Designing a minibinder against a cytokinin riboside 5'-monophosphate phosphoribohydrolase

How can a small protein cover nonpolar side chains while accommodating the charges and hydrogen-bonding groups beside them? This problem arises on cytokinin riboside 5'-monophosphate phosphoribohydrolase from Bacteroidota, at a site that mixes methionines and aromatic rings with serines, lysines and acidic residues. All structures and binding outcomes described here come from computation, not from measurement.

Target sequence: MERKICIYCASSNKVASKHFEATDILATELVKHGITAVYGGGSAGLMGRLANTMLAQGGKVVGVLPRFMEKVEWGHKGLTELILVEDMHERKKLLINEVDAVVALPGGCGTLEELMEVITLKRLGKFTKPIIILNLDGFYTPLVELLDKMIEEKFMRPEHRSIWTVVNRPEEILPAIESAPEWSEDKINIAAV

Starting binder, 63 residues: MILNLKEVKKMFKDPDEFVSYFQDMFGEDFTPEDEQEFYEIYGSGDDEEFDAWFRRIVKRQRS

This is the structural model for those sequences.
Amino acid sequence: MERKICIYCASSNKVASKHFEATDILATELVKHGITAVYGGGSAGLMGRLANTMLAQGGKVVGVLPRFMEKVEWGHKGLTELILVEDMHERKKLLINEVDAVVALPGGCGTLEELMEVITLKRLGKFTKPIIILNLDGFYTPLVELLDKMIEEKFMRPEHRSIWTVVNRPEEILPAIESAPEWSEDKINIAAV
Amino acid sequence: MILNLKEVKKMFKDPDEFVSYFQDMFGEDFTPEDEQEFYEIYGSGDDEEFDAWFRRIVKRQRS
């Protein structure tokens, strides 16, 4: 059986080396376990590093990219599969379609937007798989504290804390996916705060 | 093949969504001047200017 994991990550080339190192570790672990990565389709930054490291080790990588971006050859050329989409809603849907988990690496506003969207979908019961936040060197600590504050201030229910799982090292990602709490569609009643 | 603004209007609900996507994908290679130029091109509807503008930014990121 083939598992798929959606990876939200940045395409900026100028981030610190530790982010590239963490990406290499994750890529190696995905290949070791025969897991397909699904990502934004780019060839720069952490996106490019993830794809290149996995492909070099014989892994499978699926990109989901707006068609107009490929017309200027922005997309990664060597992917196992490149899915071209015609609108942004289709892109967001296909990135998480039938995946077994979502992993957010450190990144910018686009990564955060993708992460918060999938958290919202899970709160609504429209996504039920694990959501893993890689809190490398405390990068996401302010976000996690804010999410906890939302629960404390009753903007979200205590049960919603099970929506995401925080890990501090890339090696913890796959074990966290395996041990993540169950989440089901009947959680819709919990989302009504 | 020349990119055209119909592809942008198909892909994005409005020009602000396009700009946000470009800011995410290109980071520092997408400048405030590039952003201003995009809105001017979008308003004029000039597909040849759009194609040239887009390819300059892609080339800049590669260098």
């Amino acid at each position: 059986m083939e598992r798929k994991i959606c990876i939200y990550c940045a395409s900026s080339n100028k981030v610190a080396s530790k982010h590239f190192e963490a990406t290499d570790i994750l890529a190696t672990e995905l290949v070791k376990h025969g897991i397909t990565a699904v990502y934004g389709g780019g060839s720069a930054g952490l996106m490019g590093r993830l794809a290149n490291t996995m492909l070099a080790q014989g892994g499978k990588v699926v990109g989901v990219l707006p068609r107009f971006m490929e017309k200027v050859e922005w997309g990664h050329k060597g992917l196992t599969e490149l899915i071209l989409v015609e609108d942004m809603h289709e892109r967001k849907k296909l990135l998480i379609n039938e995946v077994d988990a979502v992993v957010a690496l450190p990144g910018g506003c686009g990564t955060l937007e993708e992460l918060m969207e999938v958290i919202t979908l899970k709160r609504l019961g429209k996504f039920t798989k694990p959501i893993i936040i890689l809190n490398l060197d405390g990068f996401y600590t302010p976000l996690v504290e804010l999410l906890d504050k939302m629960i404390e201030e009753k903007f979200m229910r205590p049960e919603h804390r099970s929506i995401w799982t925080v890990v501090n090292r890339p090696e913890e990602i796959l074990p966290a996916i395996e041990s993540a709490p169950e989440w089901s569609e009947d959680k819709i009643n919990i989302a009504a705060v | 093949m020349i990119l055209n603004l119909k592809e942008v209007k198909k892909m994005f609900k409005d020009p602000d969504e396009f700009v946000s996507y470009f800011q995410d994908m290109f980071g520092e290679d997408f400048t405030p001047e590039d952003e201003q130029e995009f809105y001017e091109i979008y308003g004029s509807g000039d597909d040849e200017e759009f194609d040239a503008w887009f390819r300059r930014i892609v080339k800049r990121q590669r260098s």

In the starting model, the binder's N-terminal region and helices 2 and 4 gather around target Phe68, Met69 and Val72. Helix 1 meets target Met88, while helices 2 and 4 also reach target Trp74. Each round mutates the best design so far, and its mutations are kept only if predicted binding improves.

1. The first round combines L3F and D24F. Binder Leu3, in the N-terminal loop, touches target Phe68, Lys71 and Val72. Binder Asp24, in helix 2, hydrogen bonds to the backbone of target Gly110, near the like charge of target Glu113. With both mutations, predicted binding goes down. The variant cannot be placed reliably, so crowding by the new rings and loss of the hydrogen bond are only possibilities.

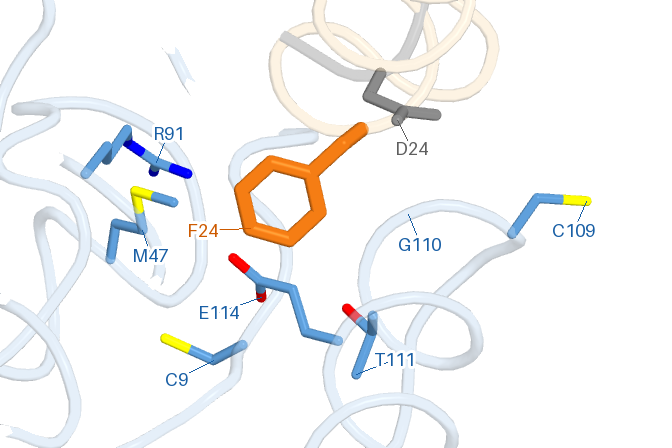
D24F is shown with the old side chain gray, the new one orange and target residues, including Arg91, Gly110 and Glu114, blue. Each close-up shows one of several predicted models, with close polar atoms joined by dashes; the text follows the consensus of the predictions, so the two can differ.

2. L3M changes the same loop residue, and M11H replaces a helix 1 methionine that touches target Pro66, Phe68 and Glu86 through Met88. The variant's predicted grip is looser than before. Its position on the target is too uncertain for contacts to explain why.

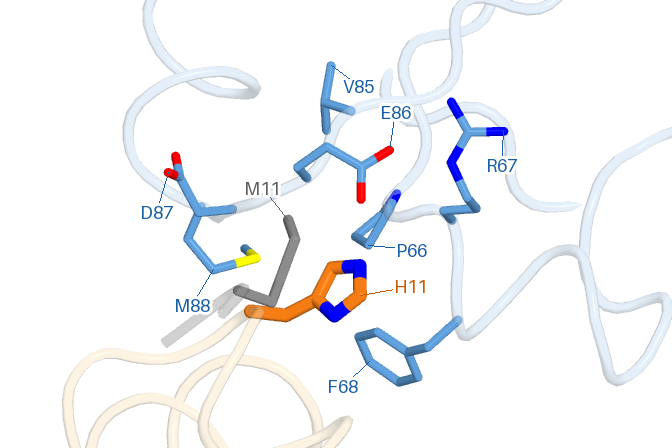
M11H is shown with target Pro66, Phe68 and Val85 through Met88.

3. D51E and F54L both lie in helix 4. Binder Asp51 has no persistent target contact, whereas Phe54 rests against target Phe68, Met69 and Val72. The prediction places this variant above the best design so far, and both mutations are kept. Leu54 gives up target Met69, binder Tyr21 leaves target Phe68, and binder Phe22 now reaches both. The smaller leucine may let its neighbors repack, although Glu51, still without a steady contact, could also contribute.

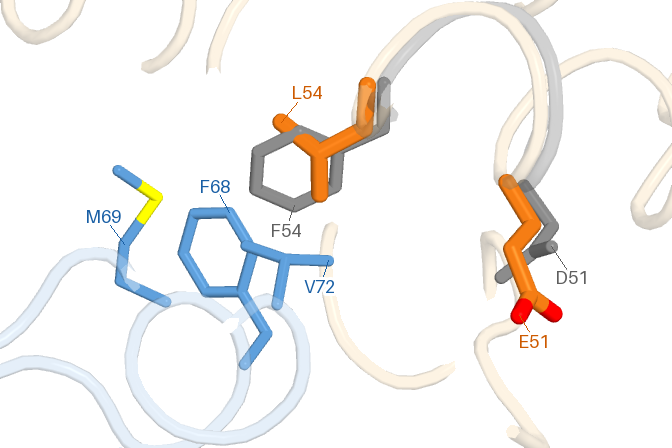
F54L and D51E are shown with target Phe68, Met69 and Val72.

4. E7Y replaces a helix 1 glutamate that forms a salt bridge with target Lys71, and L54F reverts the leucine touching target Phe68 and Val72. Introduced together, they are predicted to impair binding. Tyr7 touches target Phe68 and Lys71 without pairing charges, and Phe54 regains target Met69. The lost bridge or the restored bulk could be responsible.

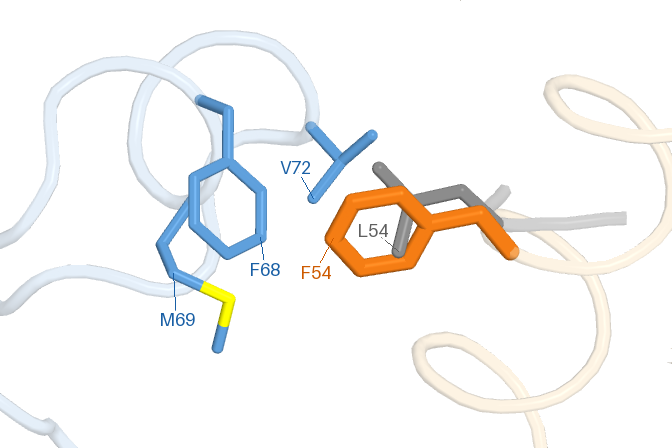
L54F is shown with target Phe68, Met69 and Val72.

5. Y21R replaces a helix 2 tyrosine lying against target Pro66, Met69 and Met88, while D24E lengthens the acid bonded to target Gly110. If you make both mutations, predicted binding falls steeply. No dependable bound structure emerges. Putting a charge among nonpolar groups is plausibly costly, but the longer acid may also fit poorly.

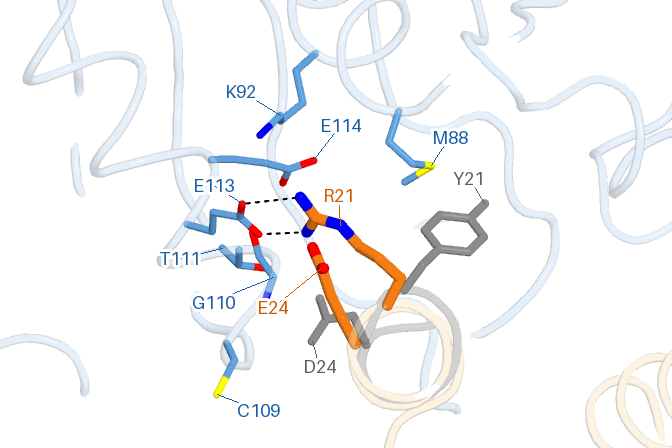
Y21R and D24E are shown with target Met88, Lys92, Gly110, Glu113 and Glu114.

6. F18M and M25H alter helix 2, where Phe18 touches target Phe68 and Met25 touches target Met47 and Trp74. The modelled grip is about as tight as before, so neither is kept. Met18 makes no steady contact, while His25 loses target Met47 but retains target Trp74 and a backbone hydrogen bond to target Ser11. New contacts from binder Val8 and Tyr21 to target Phe68 may offset the losses.

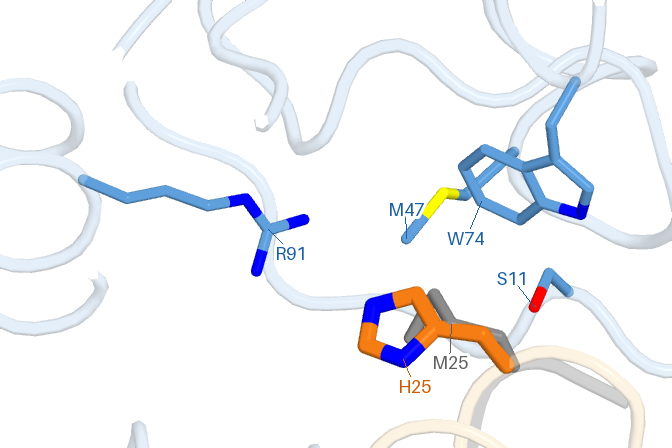
M25H is shown with target Ser11, Met47, Trp74 and Arg91.

7. L3V and E28D shorten two loop residues, the leucine against target Phe68, Lys71 and Val72 and a glutamate that grazes target Lys14. Computed binding ranks above that of the best design so far, and both mutations carry forward. Val3 keeps the leucine's partners and Asp28 settles against target Lys14, though binder Val58 leaves target Val72. A shorter side chain may fit more comfortably at either position.

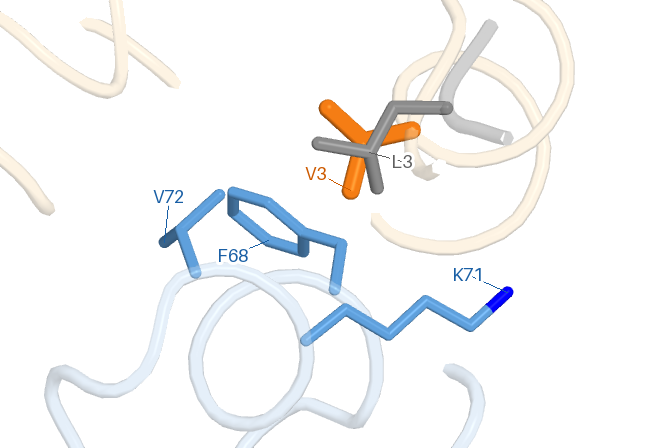
L3V is shown with target Phe68, Lys71 and Val72.

8. E7T replaces the glutamate paired with target Lys71, and Y21F removes the hydroxyl from the ring touching target Pro66 and Met88. In this binder, the pair is expected to impair binding. Thr7 touches target Phe68 instead of the lysine, while Phe21 keeps its partners and adds target Met69. The missing charge or hydroxyl may matter, though the contacts reveal no partner for that hydroxyl.

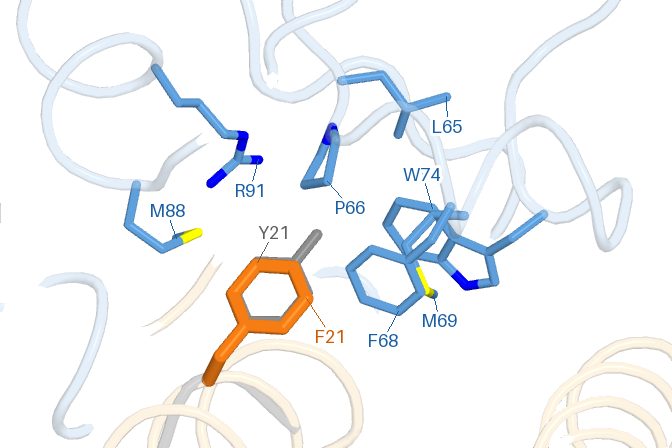
Y21F is shown with target Pro66, Met69, Met88 and Arg91.

9. V3A trims the valine beside target Phe68, Lys71 and Val72, and D29Y replaces a loop aspartate that forms a salt bridge with target Lys14. If you make these mutations, predicted binding drops. Ala3 scarcely reaches its partners, and Tyr29 lies against target Asn13 and Lys14 without the bridge. Alanine may be too small, or the lost charge pair may be the cost.

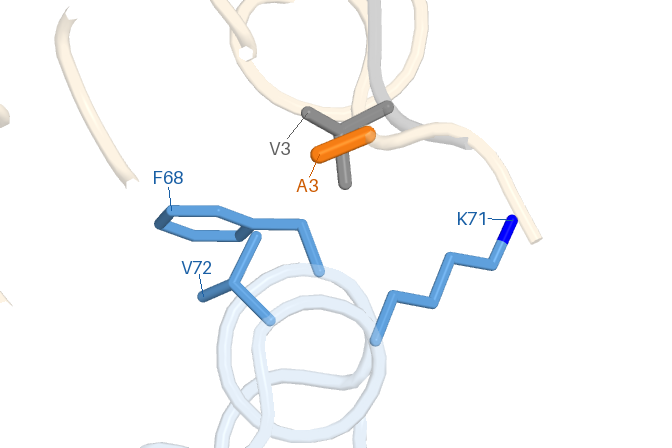
V3A is shown with target Phe68, Lys71 and Val72.

10. F26Q replaces a helix 2 ring that touches target Met69 and Trp74, while D29E extends the acid paired with target Lys14. The variant's computed grip is looser. Gln26 retains only the tryptophan contact, and Glu29 merely brushes target Asn13 and Lys14. Reduced nonpolar cover and the broken salt bridge are both plausible causes.

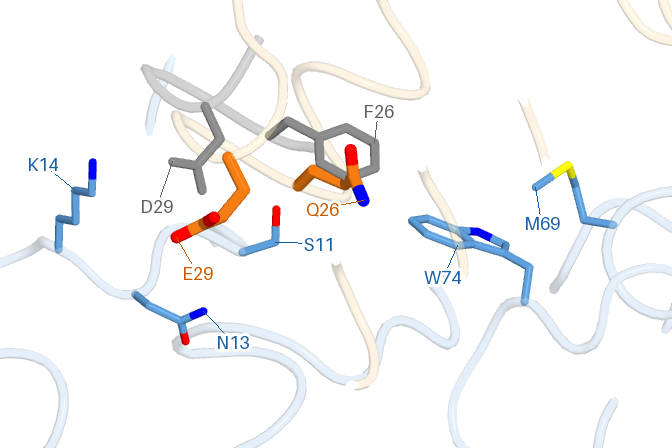
F26Q and D29E are shown with target Asn13, Lys14, Met69 and Trp74.

11. Q61R and R62L change the end of helix 4. Binder Gln61 touches target Ala44 and hydrogen bonds with target Ser11, Asn13 and Trp74, while binder Arg62 bonds to the backbone of target Glu73. The prediction puts the variant below the best design so far. Both new side chains lean on target Trp74, which apparently does not repay the lost hydrogen bonds.

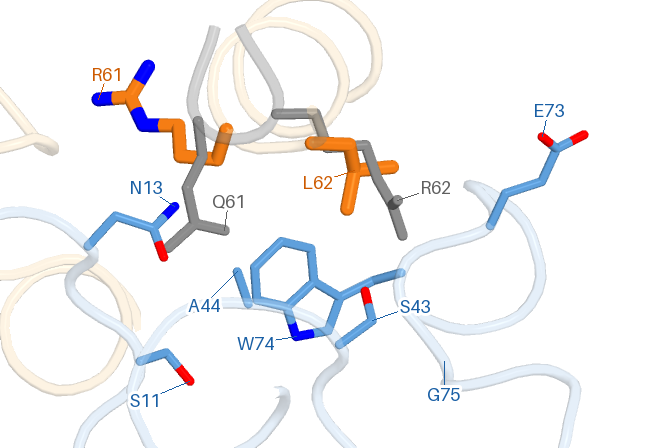
Q61R and R62L are shown with target Ser11, Asn13, Ala44, Glu73 and Trp74.

12. Y21F returns, now with F26N. Binder Tyr21 touches target Pro66 and Met88, and binder Phe26 touches target Met69 and Trp74. Together the mutations weaken predicted binding. Phe21 keeps its contacts, but Asn26 loses the methionine and only skims the tryptophan. This again suggests that binder position 26 suits a nonpolar ring, although Y21F may share the cost.

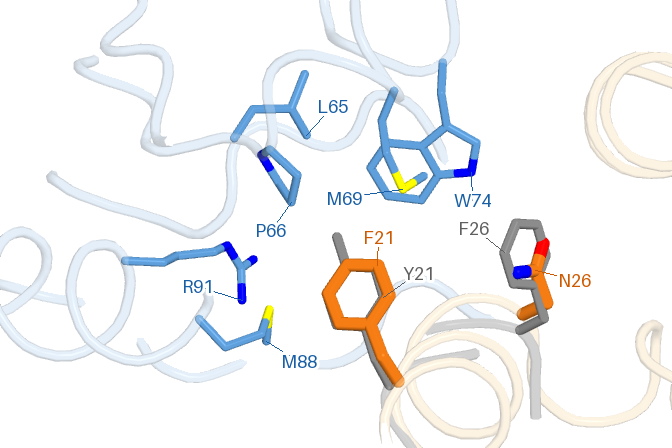
Y21F and F26N are shown with target Pro66, Met69, Trp74 and Met88.

13. M11G removes the side chain of a residue touching target Pro66, Phe68 and Val85 through Met88, and E17D shortens a helix 2 glutamate resting on target Met88. With both, predicted binding stays about the same, and neither is kept. Gly11 preserves only a backbone hydrogen bond to target Met88, which Asp17 hardly reaches. Repacking may compensate, as binder Val8 gains target Phe68 and binder Tyr21 gains target Met69 and Arg91.

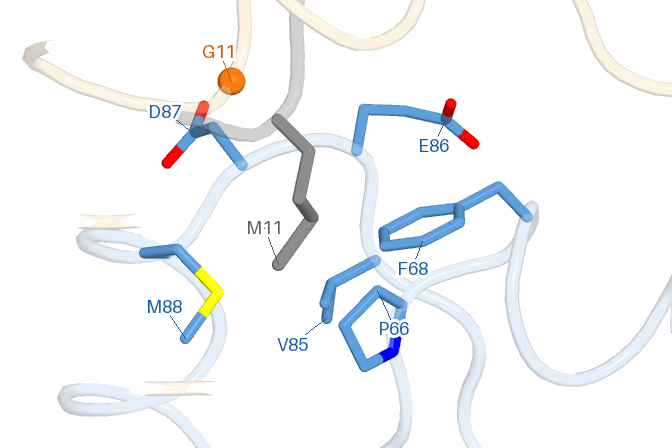
M11G is shown with target Pro66, Phe68 and Val85 through Met88.

14. K10H replaces a helix 1 lysine in glancing contact with target Glu86 and Asp87, and F26Y adds a hydroxyl to the ring against target Met69 and Trp74. The predicted grip is far looser than before. His10 rests on target Glu86, and Tyr26 hydrogen bonds to target Trp74 but loses target Met69. A polar group may be unwelcome here even on a ring, though the histidine's effect cannot be separated.

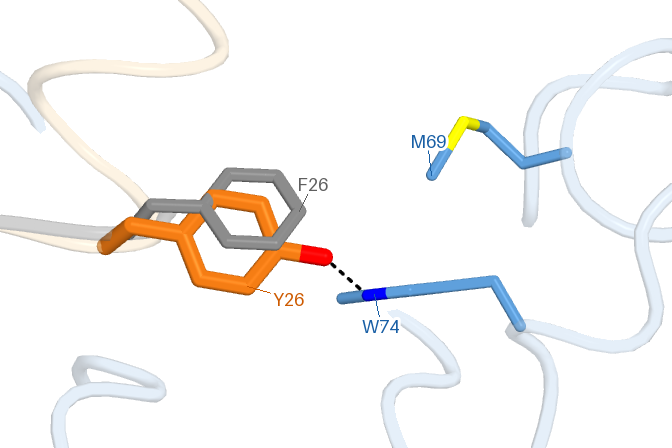
F26Y is shown with target Met69 and Trp74.

15. M11G again removes the methionine beside target Pro66, Phe68 and Val85 through Met88, this time with D34S, at a helix 3 position lacking steady target contact. Computed binding ranks far above that of the best design so far, and both are kept. Gly11 retains its backbone bond, and binder Val8 and Tyr21 gain the same contacts as in round 13. The salt bridge from binder Glu7 to target Lys71 disappears, so it seems dispensable. Ser34 gains no steady contact. Keeping binder Glu17, or an indirect effect of Ser34, could explain the difference from round 13, but the contacts do not settle it.

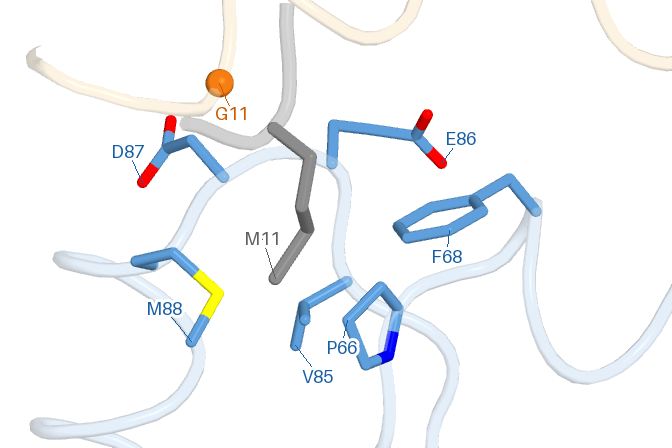
M11G is shown beside target Pro66, Phe68, Glu86 and Met88.

The best design overall carries L3V, M11G, E28D, D34S, D51E and F54L. It is predicted to bind far better than the starting binder, and its interface is modelled with confidence.

Final sequence: MIVNLKEVKKGFKDPDEFVSYFQDMFGDDFTPESEQEFYEIYGSGDDEEFEAWLRRIVKRQRS

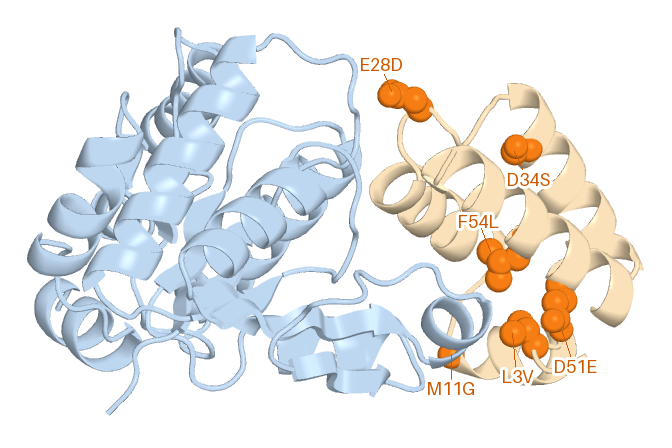
The final complex is shown with the target pale blue, the binder pale orange and side chains that differ from the start as orange spheres.

The predictions favor a binder that covers the patch around target Phe68 and Val72 with well-fitted nonpolar side chains, here Val3, Val8, Phe12, Phe22, Phe50 and Leu54. They also favor tyrosine at binder position 21, against target Pro66, Met69 and Met88, and phenylalanine at 26, against target Met69 and Trp74. At binder position 11, glycine suffices for the backbone bond to target Met88.

Around this core, the favored designs keep polar partners: Asp24 for target Gly110, aspartates at 28 and 29 near target Lys14, Gln61 for target Trp74 and Arg62 for target Glu73. The predictions discourage a bulky or very small residue at binder position 3, arginine or phenylalanine at 21, polar groups at 26, and trading the hydrogen bonds of 61 and 62 for simple packing. Because every round pairs two mutations, each single-position preference remains an inference.